# Substitutions in an antibody Fv against a HEAT repeat protein

The target was a HEAT repeat domain-containing protein from Bacteroidota.

Target sequence: MSEIKRNDNRFNNIIKDLLSDDNQKILVALKQLRISGKPEAIHPILDVYIKNNDAEIKQEISSLLFDLKLEKAIDELIKAIASKKYSEIKPFLISIFWQSGLDVSNHIDFLIKQAIKNDYLVCLEVLTVIENFDATFNEEEINDLILDLEEAIDEDETEKQNLLLSLKVVLQQLNVEF

Starting Fv, numbered sequentially along each chain: VH: QVQLQESGPGLVKPSETLSLTCTVSGFSGVNVAYHWVRQAPGKGLEWLGVILDNGKTNYNTPFTSRLTISVDTSKNQFSLKLSSVTAADTAVYYCARGNESIIEHWGQGTLVTVSS VL: EIVLTQSPDFQSVTPKEKVTITCRASQSIFKNFHWYQQKPDQSPKLLIKHAKKLESGIPSRFSGSGSGTDFTLTINSLEAEDAATYYCQQSLKVPLTFGQGTKLEIK

Predicted structure:
């Protein structure tokens, strides 16, 4: 049998153990995913994170997610952030980008929309992510985002207003081209 | 709710300094900027300059040598000084508040006539 | 300096008609563009910000469109109180500049 087919069966068995009710099987599965993980594991890992209250399991999940190197993981994290299923952990999900070093700069519009639509903690995590960007952006797109932030600042009467102002300043300092 | 009122002499002699004060209700705020705009009789609007909440100023190019905009936060006021005036400086002068880009709230305007 | 050229300079209009005023920028200003209304013997009043966003309290018969260099203010059903001079303004670069104005009068 091909090695590809044996690797698929091994991955499916890891996911089966990850989704079990046995905390020792979950911990073993998490350690195995660190070695042979795929982007498809991200949502199952998050399902365990929101469901399981064990501190060691949550610590292992955080460590795994903060060590992500796969660019394809970005799309799965963006889908999770947009999902109602993970709404209570949005700040944590967004923090994965700056903690892992994954380059999410192509999704700057999505991130700004999250900062505007959500609470103080979400806005704070977005600010931290965008402060670390080192890419070049389209000038008109950045200008449009700055205008969106100006409107949000004018409408906001909470502590979040100062974060939105900081975010605007960061966007004004990004490298842009026409 | 924000109200602005210009005050100062309505008549200024040529070569002297035009001096106006704007009193602002609710001077405090985040990301605010204070503008001076003028309108010569029968003419359009001319932006003179702005002072930001951090004290930074920007002046329209023809006025950089003659114009000073300053703020007195203890009195809720900002001011305009335009030196070496001529008849060409005869206009209605508006003080206004907004951000550095948009001018939301305007005073009623005050006519300043430059004449001997 | 960014020059804004309005058209027309003057328009005599009948109540209930649709009125269109244009403003052209000498270079792209994206959406850094605003409309003001000045009624006779009054201060200017902000109508529309960022090309299309209607200011709070402004009647819905007013609308704005455009991006880049060509911008339009539309009054869908003119009312007598809309007799005024309309100014466009850019905010992409200092100095802030206004168009020369468009005066609307009621027939």
């Amino acid at each position: 049998m091909s090695e590809i087919k044996r690797n698929d069966n091994r991955f499916n068995n890891i996911i089966k153990d990850l989704l079990s009710d046995d905390n020792q099987k979950i911990l073993v599965a998490l350690k195995q995913l660190r070695i042979s993980g795929k982007p498809e594991a991200i949502h199952p890992i998050l399902d365990v994170y929101i469901k399981n209250n064990d501190a060691e399991i949550k610590q292992e999940i955080s460590s795994l997610l903060f060590d992500l190197k796969l660019e394809k993981a970005i799309d799965e994290l963006i889908k999770a952030i947009a999902s109602k299923k993970y709404s209570e952990i949005k700040p944590f999900l967004i923090s994965i980008f700056w903690q892992s070093g994954l380059d999410v700069s192509n999704h700057i519009d999505f991130l700004i929309k999250q900062a505007i639509k959500n609470d103080y903690l979400v806005c704070l995590e977005v600010l931290t992510v965008i402060e670390n960007f080192d890419a070049t952006f389209n000038e008109e797109e950045i200008n449009d985002l700055i205008l969106d932030l100006e409107e949000a600042i004018d409408e906001d009467e909470t502590e979040k207003q100062n974060l939105l102002l900081s975010l605007k300043v960061v966007l004004q300092q990004l490298n842009v081209e026409f | 709710q924000v109200q602005l009122q210009e005050s100062g002499p309505g008549l200024v002699k040529p070569s002297e300094t035009l001096s106006l004060t704007c009193t602002v209700s609710g001077f405090s705020g985040v990301n605010v900027a204070y503008h001076w705009v003028r309108q010569a009789p029968g003419k359009g609007l001319e932006w003179l300059g702005v002072i930001l909440d951090n004290g930074k100023t920007n002046y329209n190019t023809p006025f950089t040598s003659r114009l000073t905009i300053s703020v007195d936060t203890s009195k809720n006021q900002f001011s305009l000084k335009l030196s070496s005036v001529t008849a060409a400086d005869t206009a209605v002068y508006y003080c206004a508040r907004g951000n550095e880009s948009i001018i939301e709230h305007w005073g009623q305007g005050t006519l300043v006539t430059v004449s001997s | 300096e960014i020059v804004l050229t309005q058209s027309p300079d003057f328009q005599s209009v009948t109540p209930k008609e649709k009125v269109t005023i244009t403003c052209r920028a000498s270079q792209s200003i994206f959406k850094n563009f605003h409309w003001y209304q000045q009624k006779p013997d009054q201060s200017p009043k902000l109508l529309i910000k960022h090309a299309k966003k209607l200011e709070s309290g402004i009647p819905s018969r007013f609308s704005g469109s455009g991006s880049g260099t060509d911008f339009t203010l539309t009054i869908n059903s003119l009312e007598a109180e809309d007799a005024a001079t309309y100014y466009c303004q850019q905010s992409l670069k200092v100095p802030l500049t206004f168009g020369q104005g468009t005066k609307l009068e009621i027939k």

Every structure described here, and every gain, loss or tie, was computed rather than measured.

## Round 1: Heavy-chain position 31

N to D at heavy-chain position 31 was predicted to be strongly unfavorable for binding. Heavy-chain N31, in CDR-H1, had rested against target L165, whereas the variant could not be placed reliably on the target. Aspartate is close to asparagine in shape, so the added negative charge presumably mattered in this design, though the contacts did not show how. The starting design remained the parent, the best design so far and the basis for the next substitution.

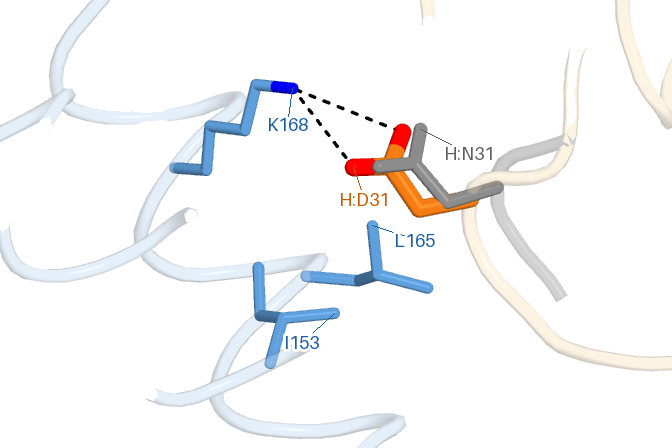
N to D at heavy-chain position 31, with the old side chain in gray, the new one in orange, and target I153, L165 and K168 in blue. Here and below, any dashes link polar atoms that lie close in one sampled model; a bond that most other predictions lack is treated as absent in the text.

## Round 2: Light-chain position 92

Compared with the parent, the variant with L to Y at light-chain position 92 ranked higher for predicted binding. The leucine, in CDR-L3, had only grazed target N143, while the tyrosine formed a hydrogen bond with target E139. Either the larger ring or its hydroxyl could have accounted for the gain. The substitution was carried forward.

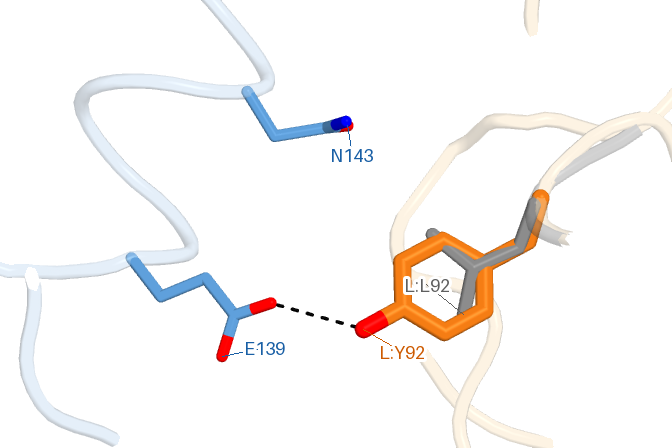
L to Y at light-chain position 92, with target E139 and N143.

## Round 3: Heavy-chain position 100

For E to M at heavy-chain position 100, the computed verdict was a large loss. This CDR-H3 glutamate had formed a salt bridge with target K168 while lying near the like charge of target E150. Uncharged methionine left the model without a dependable binding arrangement, suggesting that the bridge was worth more than relief from the repulsion. The parent was kept.

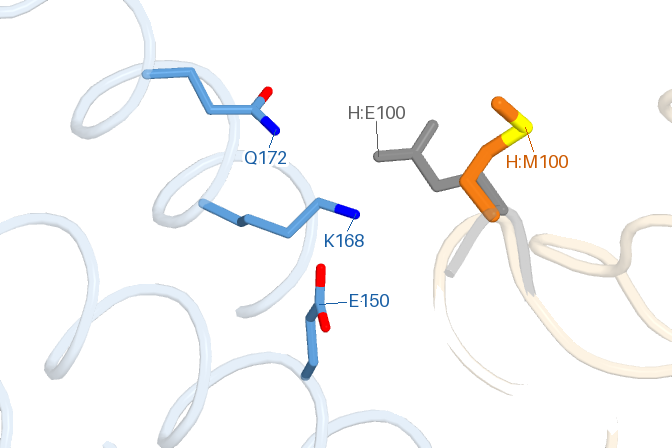
E to M at heavy-chain position 100, overlaid on the parent's pose, with target E150, K168 and Q172.

## Round 4: Heavy-chain position 30

Applied to the parent, V to L at heavy-chain position 30 was predicted to be highly detrimental to binding. The CDR-H1 valine had sat against target Q161, and no convincing complex emerged with leucine. Both are hydrophobic, but leucine is longer and branches farther from the backbone, so it may have fitted poorly. Valine stayed.

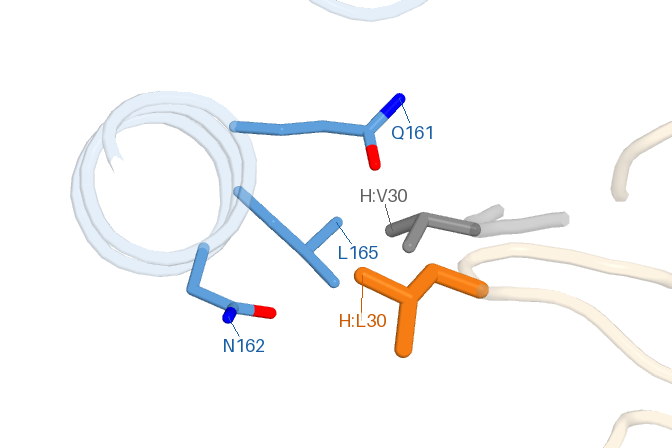
V to L at heavy-chain position 30, with target Q161, N162 and L165.

## Round 5: Light-chain position 32

With N to S at light-chain position 32, the complex was expected to be much less stable. The CDR-L1 asparagine had made a hydrogen bond to target N143, and the variant's placement was uncertain. Serine can also form hydrogen bonds, but it may have been too short to reach this partner. The substitution was dropped.

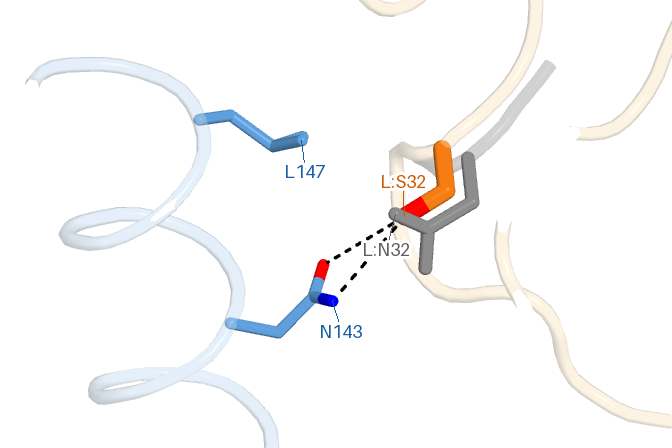
N to S at light-chain position 32, with target N143 and L147.

## Round 6: Heavy-chain position 104

E to K at heavy-chain position 104 was predicted to be favorable for binding. Neither residue at this CDR-H3 position held a consistent contact with the target, so direct contacts did not explain the gain. In the starting design, however, the glutamate had been near target D154. Because charges act over a distance, the reversal plausibly suited this largely acidic surface. The variant became the parent.

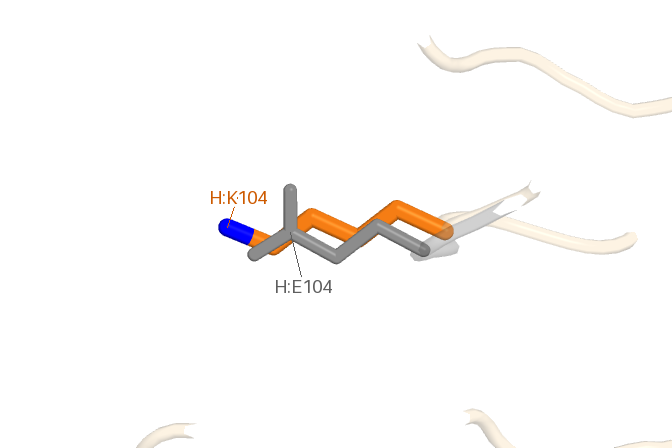
E to K at heavy-chain position 104, with no target residue near enough to be drawn.

## Round 7: Light-chain position 92

Against the parent, the variant with Y to K at light-chain position 92 ranked far lower for predicted binding. The tyrosine had hydrogen-bonded to target E139. Lysine could in principle pair with that glutamate, yet the model found no trustworthy way to seat the variant. An opposite charge was apparently no replacement for the ring, and tyrosine was retained.

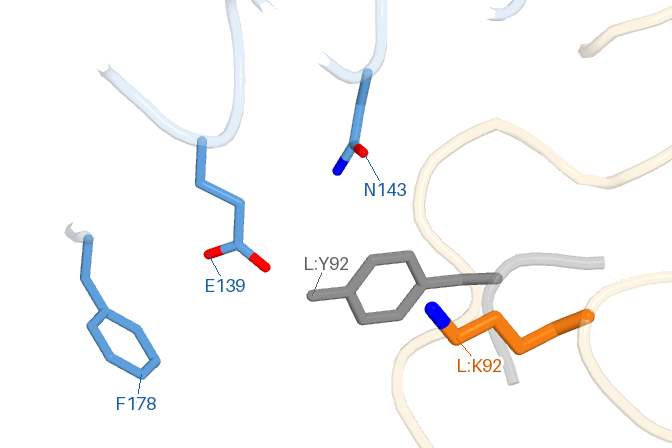
Y to K at light-chain position 92, with target E139, N143 and F178.

## Round 8: Light-chain position 55

For E to M at light-chain position 55, the computed verdict was roughly neutral. Neither side chain at this CDR-L2 position engaged the target consistently, which fitted the lack of effect. Removing a negative charge from the binder was thus not automatically useful, and the parent stood.

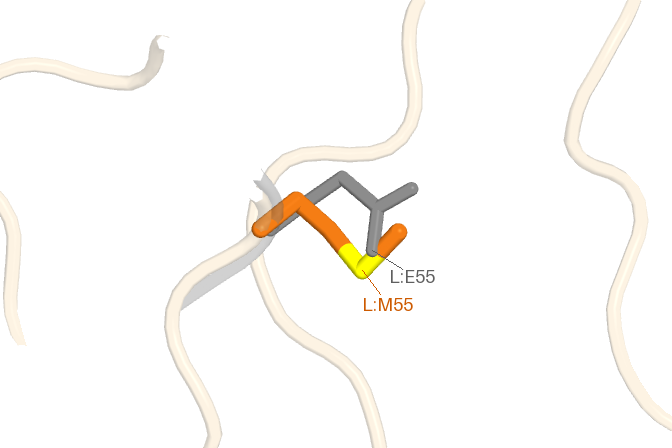
E to M at light-chain position 55, with no target residue near enough to be drawn.

## Round 9: Light-chain position 92

In this binder, Y to F at light-chain position 92 was predicted to be about neutral for binding. Phenylalanine lacks the hydroxyl that had bonded to target E139, and it only brushed target E139 and N143. Since giving up the bond cost so little, the aromatic ring was probably the more important feature. The parent kept its tyrosine.

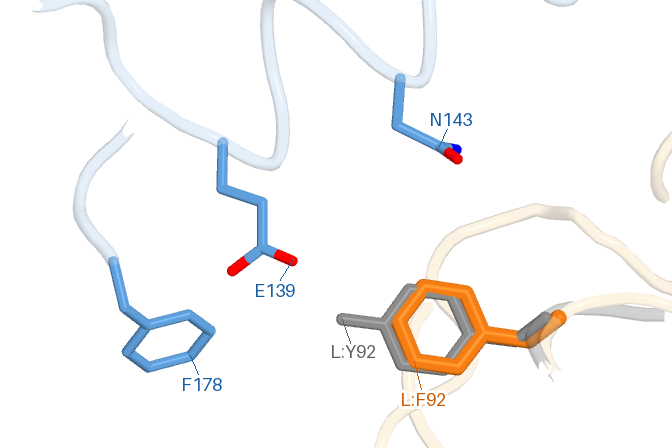
Y to F at light-chain position 92, with target E139, N143 and F178.

## Round 10: Light-chain position 92

Once the binder acquired Y to E at light-chain position 92, the modelled complex was far less stable. The tyrosine's hydrogen bond to target E139 gave way to an unresolved interface. Repulsion from that target glutamate may have contributed, but lysine had also fared badly, so the simpler inference was that this position preferred an uncharged ring to either charge. The parent was unchanged.

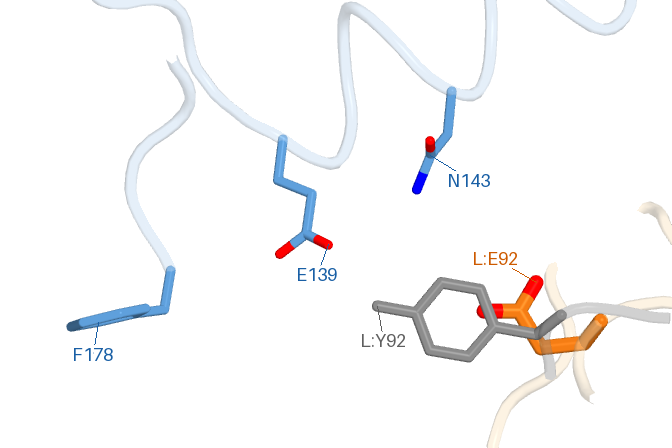
Y to E at light-chain position 92, with target E139, N143 and F178.

## Round 11: Light-chain position 31

K to M at light-chain position 31 was predicted to be very unfavorable for binding. This CDR-L1 lysine had formed a salt bridge with target D144, and the variant had no well-defined position on the target. Methionine keeps much of lysine's length without its charge, which pointed to the charge as the useful part. Lysine stayed.

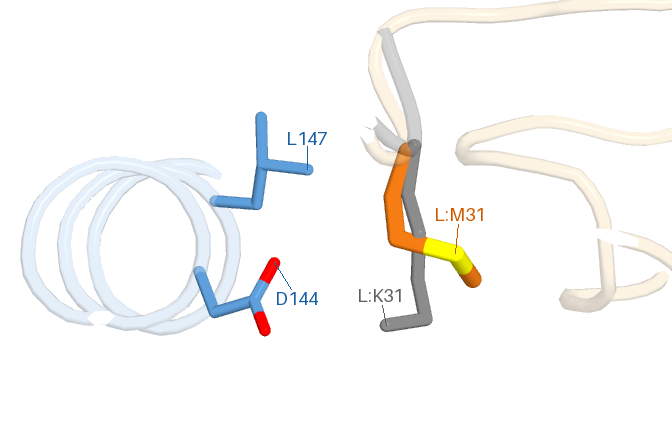
K to M at light-chain position 31, overlaid on the parent's pose, with target D144 and L147.

## Round 12: Heavy-chain position 31

Benchmarked against the current parent, the variant with N to D at heavy-chain position 31 ranked higher for predicted binding. Aspartate preserved asparagine's packing against target L165 and added a salt bridge to target K168. Elsewhere, heavy-chain K104 gained a salt bridge to target D154, while light-chain E55 came near that same negative charge.

This substitution had been a large predicted loss in round 1. The parent had since acquired light-chain Y92 and heavy-chain K104, which may have steadied the interface or offset the added charge, although no variant separated their roles. The value of a substitution evidently depended on its background. This time the aspartate was carried forward.

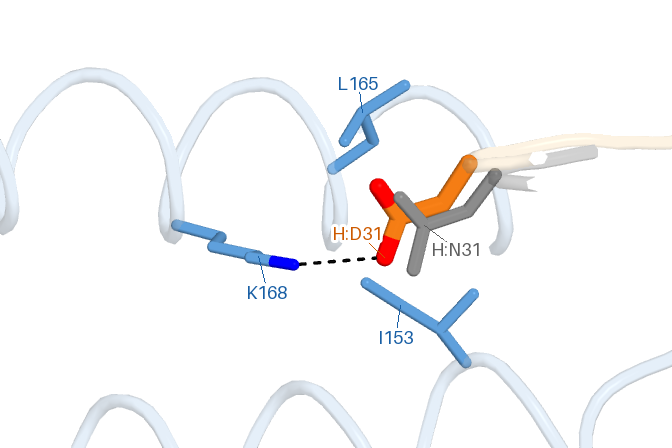
N to D at heavy-chain position 31, with target I153, L165 and K168.

## Round 13: Heavy-chain position 28

For S to T at heavy-chain position 28, the computed verdict was essentially a tie. Neither residue at this CDR-H1 position made a lasting contact with the target, so the extra methyl group probably had nothing to act on. Serine was kept.

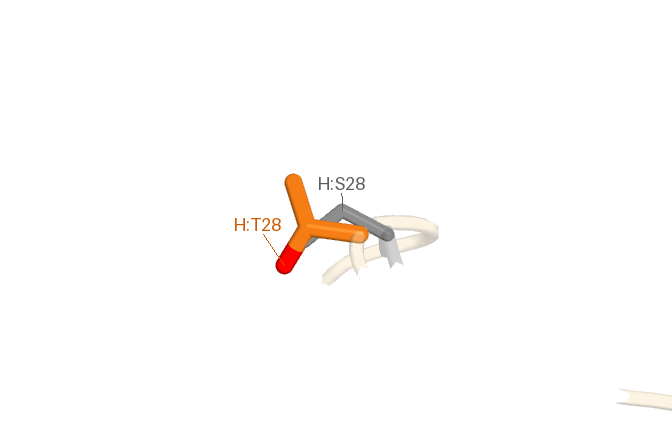
S to T at heavy-chain position 28, with no target residue near enough to be drawn.

## Round 14: Heavy-chain position 99

Applied to the parent, N to V at heavy-chain position 99 was predicted to be severely detrimental to binding. The CDR-H3 asparagine had made only glancing contact with target E150 and K168, whereas valine pressed against target D154. Light-chain N32 gained packing against target L147, and light-chain F30 lost its contact with target F178.

A branched, nonpolar side chain may have been a poor match for these charged neighbors, with effects that spread across the interface. The asparagine was retained.

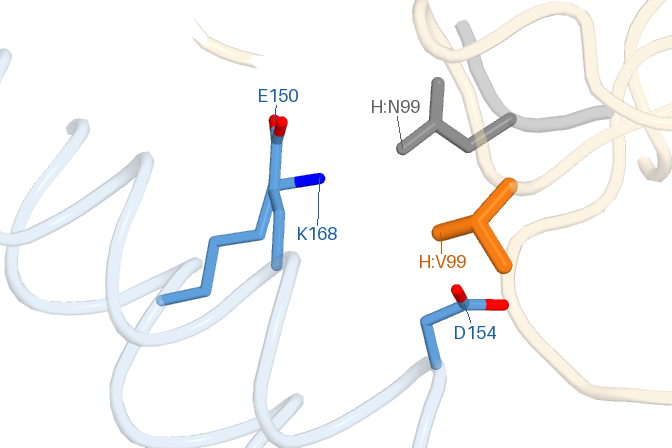
N to V at heavy-chain position 99, with target E150, D154 and K168.

## Round 15: Heavy-chain position 31

With D to Q at heavy-chain position 31, the complex was expected to be less stable. Glutamine still lay against target L165, but offered target K168 a hydrogen bond in place of a salt bridge. Light-chain E55 was also no longer near target D154, yet that relief apparently did not make up for the lost charge pair. Aspartate stayed.

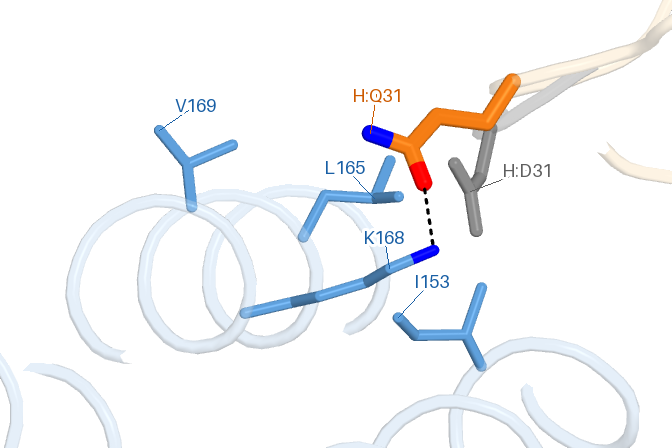
D to Q at heavy-chain position 31, with target I153, L165, K168 and V169.

## Round 16: Heavy-chain position 31

D to E at heavy-chain position 31 was predicted to be unfavorable for binding. Glutamate kept both the contact with target L165 and the salt bridge to target K168, and also packed against that lysine, so the contacts alone did not explain the loss. Glutamate and glutamine are each one carbon longer than aspartate, suggesting that the shorter side chain fitted better. The parent was kept.

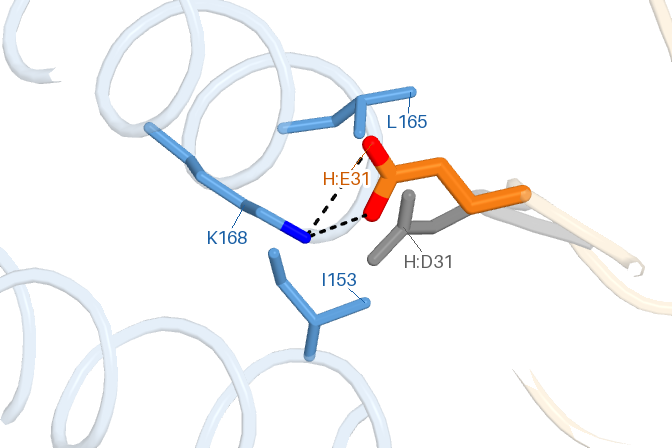
D to E at heavy-chain position 31, with target I153, L165 and K168.

## Round 17: Light-chain position 30

Relative to the parent, the variant with F to R at light-chain position 30 ranked far lower for predicted binding. The CDR-L1 phenylalanine had lain across target E139, E140, N143 and F178. Arginine instead packed against target D144, hydrogen-bonded to its backbone, and formed salt bridges with target D144 and D148.

The binder also shifted. Heavy-chain S101 gained a hydrogen bond to target E150, light-chain K31 a salt bridge to target E151, and light-chain N32 a contact with target L147. In exchange, heavy-chain V30 left target L165, heavy-chain K104 lost its bridge to target D154, and light-chain N32 lost its bond to target N143. The new pairings seemingly could not replace the ring's packing and the alignment it supported, and the substitution was dropped.

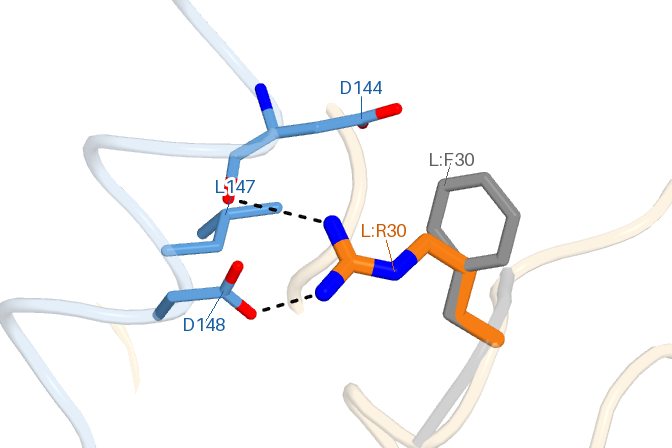
F to R at light-chain position 30, with the parent overlaid on the new pose and target D144, L147 and D148 drawn.

## The best design

The best design was the variant from round 12, which combined L to Y at light-chain position 92, E to K at heavy-chain position 104 and N to D at heavy-chain position 31. It ranked far above the start for predicted binding, and its interface was modelled with confidence.

Final sequence: VH: QVQLQESGPGLVKPSETLSLTCTVSGFSGVDVAYHWVRQAPGKGLEWLGVILDNGKTNYNTPFTSRLTISVDTSKNQFSLKLSSVTAADTAVYYCARGNESIIKHWGQGTLVTVSS VL: EIVLTQSPDFQSVTPKEKVTITCRASQSIFKNFHWYQQKPDQSPKLLIKHAKKLESGIPSRFSGSGSGTDFTLTINSLEAEDAATYYCQQSYKVPLTFGQGTKLEIK

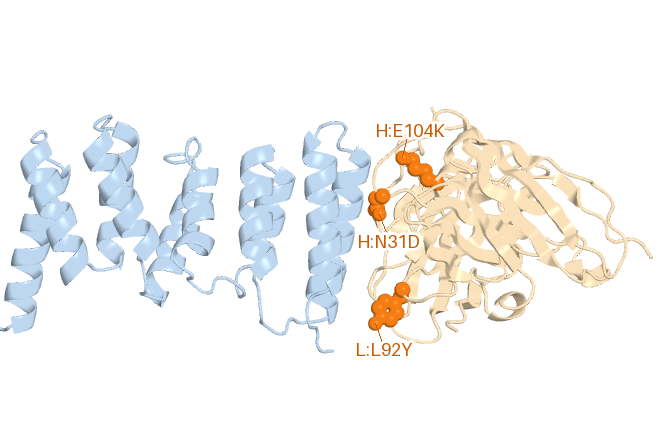
The whole final complex, with the target in pale blue, the binder in pale orange, and side chains that differ from the start as orange spheres.

## What this target wanted from a binder

The predictions favored positive charges facing the acidic residues of this mostly helical site. Light-chain K31 paired with target D144, and heavy-chain K104 with target D154. In the final model, light-chain K49 and K53 also bridged to target D154 and E155 respectively, and light-chain H50 hydrogen-bonded to target E150 and E151, though these binder positions were never varied. Near target K168 the preference was for acids: heavy-chain E100 where it was tested, and the short heavy-chain D31 once the other two retained substitutions were present.

Shape appeared to matter alongside charge. The predictions favored aromatic rings at light-chain positions 30 and 92, near target E139 and N143, with tyrosine and phenylalanine about equal at 92. They also favored a compact valine at heavy-chain position 30, and asparagine at light-chain position 32 and heavy-chain position 99.

They disfavored trading either ring for a charged side chain, neutralizing a salt-bridge partner, and lengthening heavy-chain residue 30 or 31. Shortening light-chain N32 or making heavy-chain N99 nonpolar also carried a large predicted cost.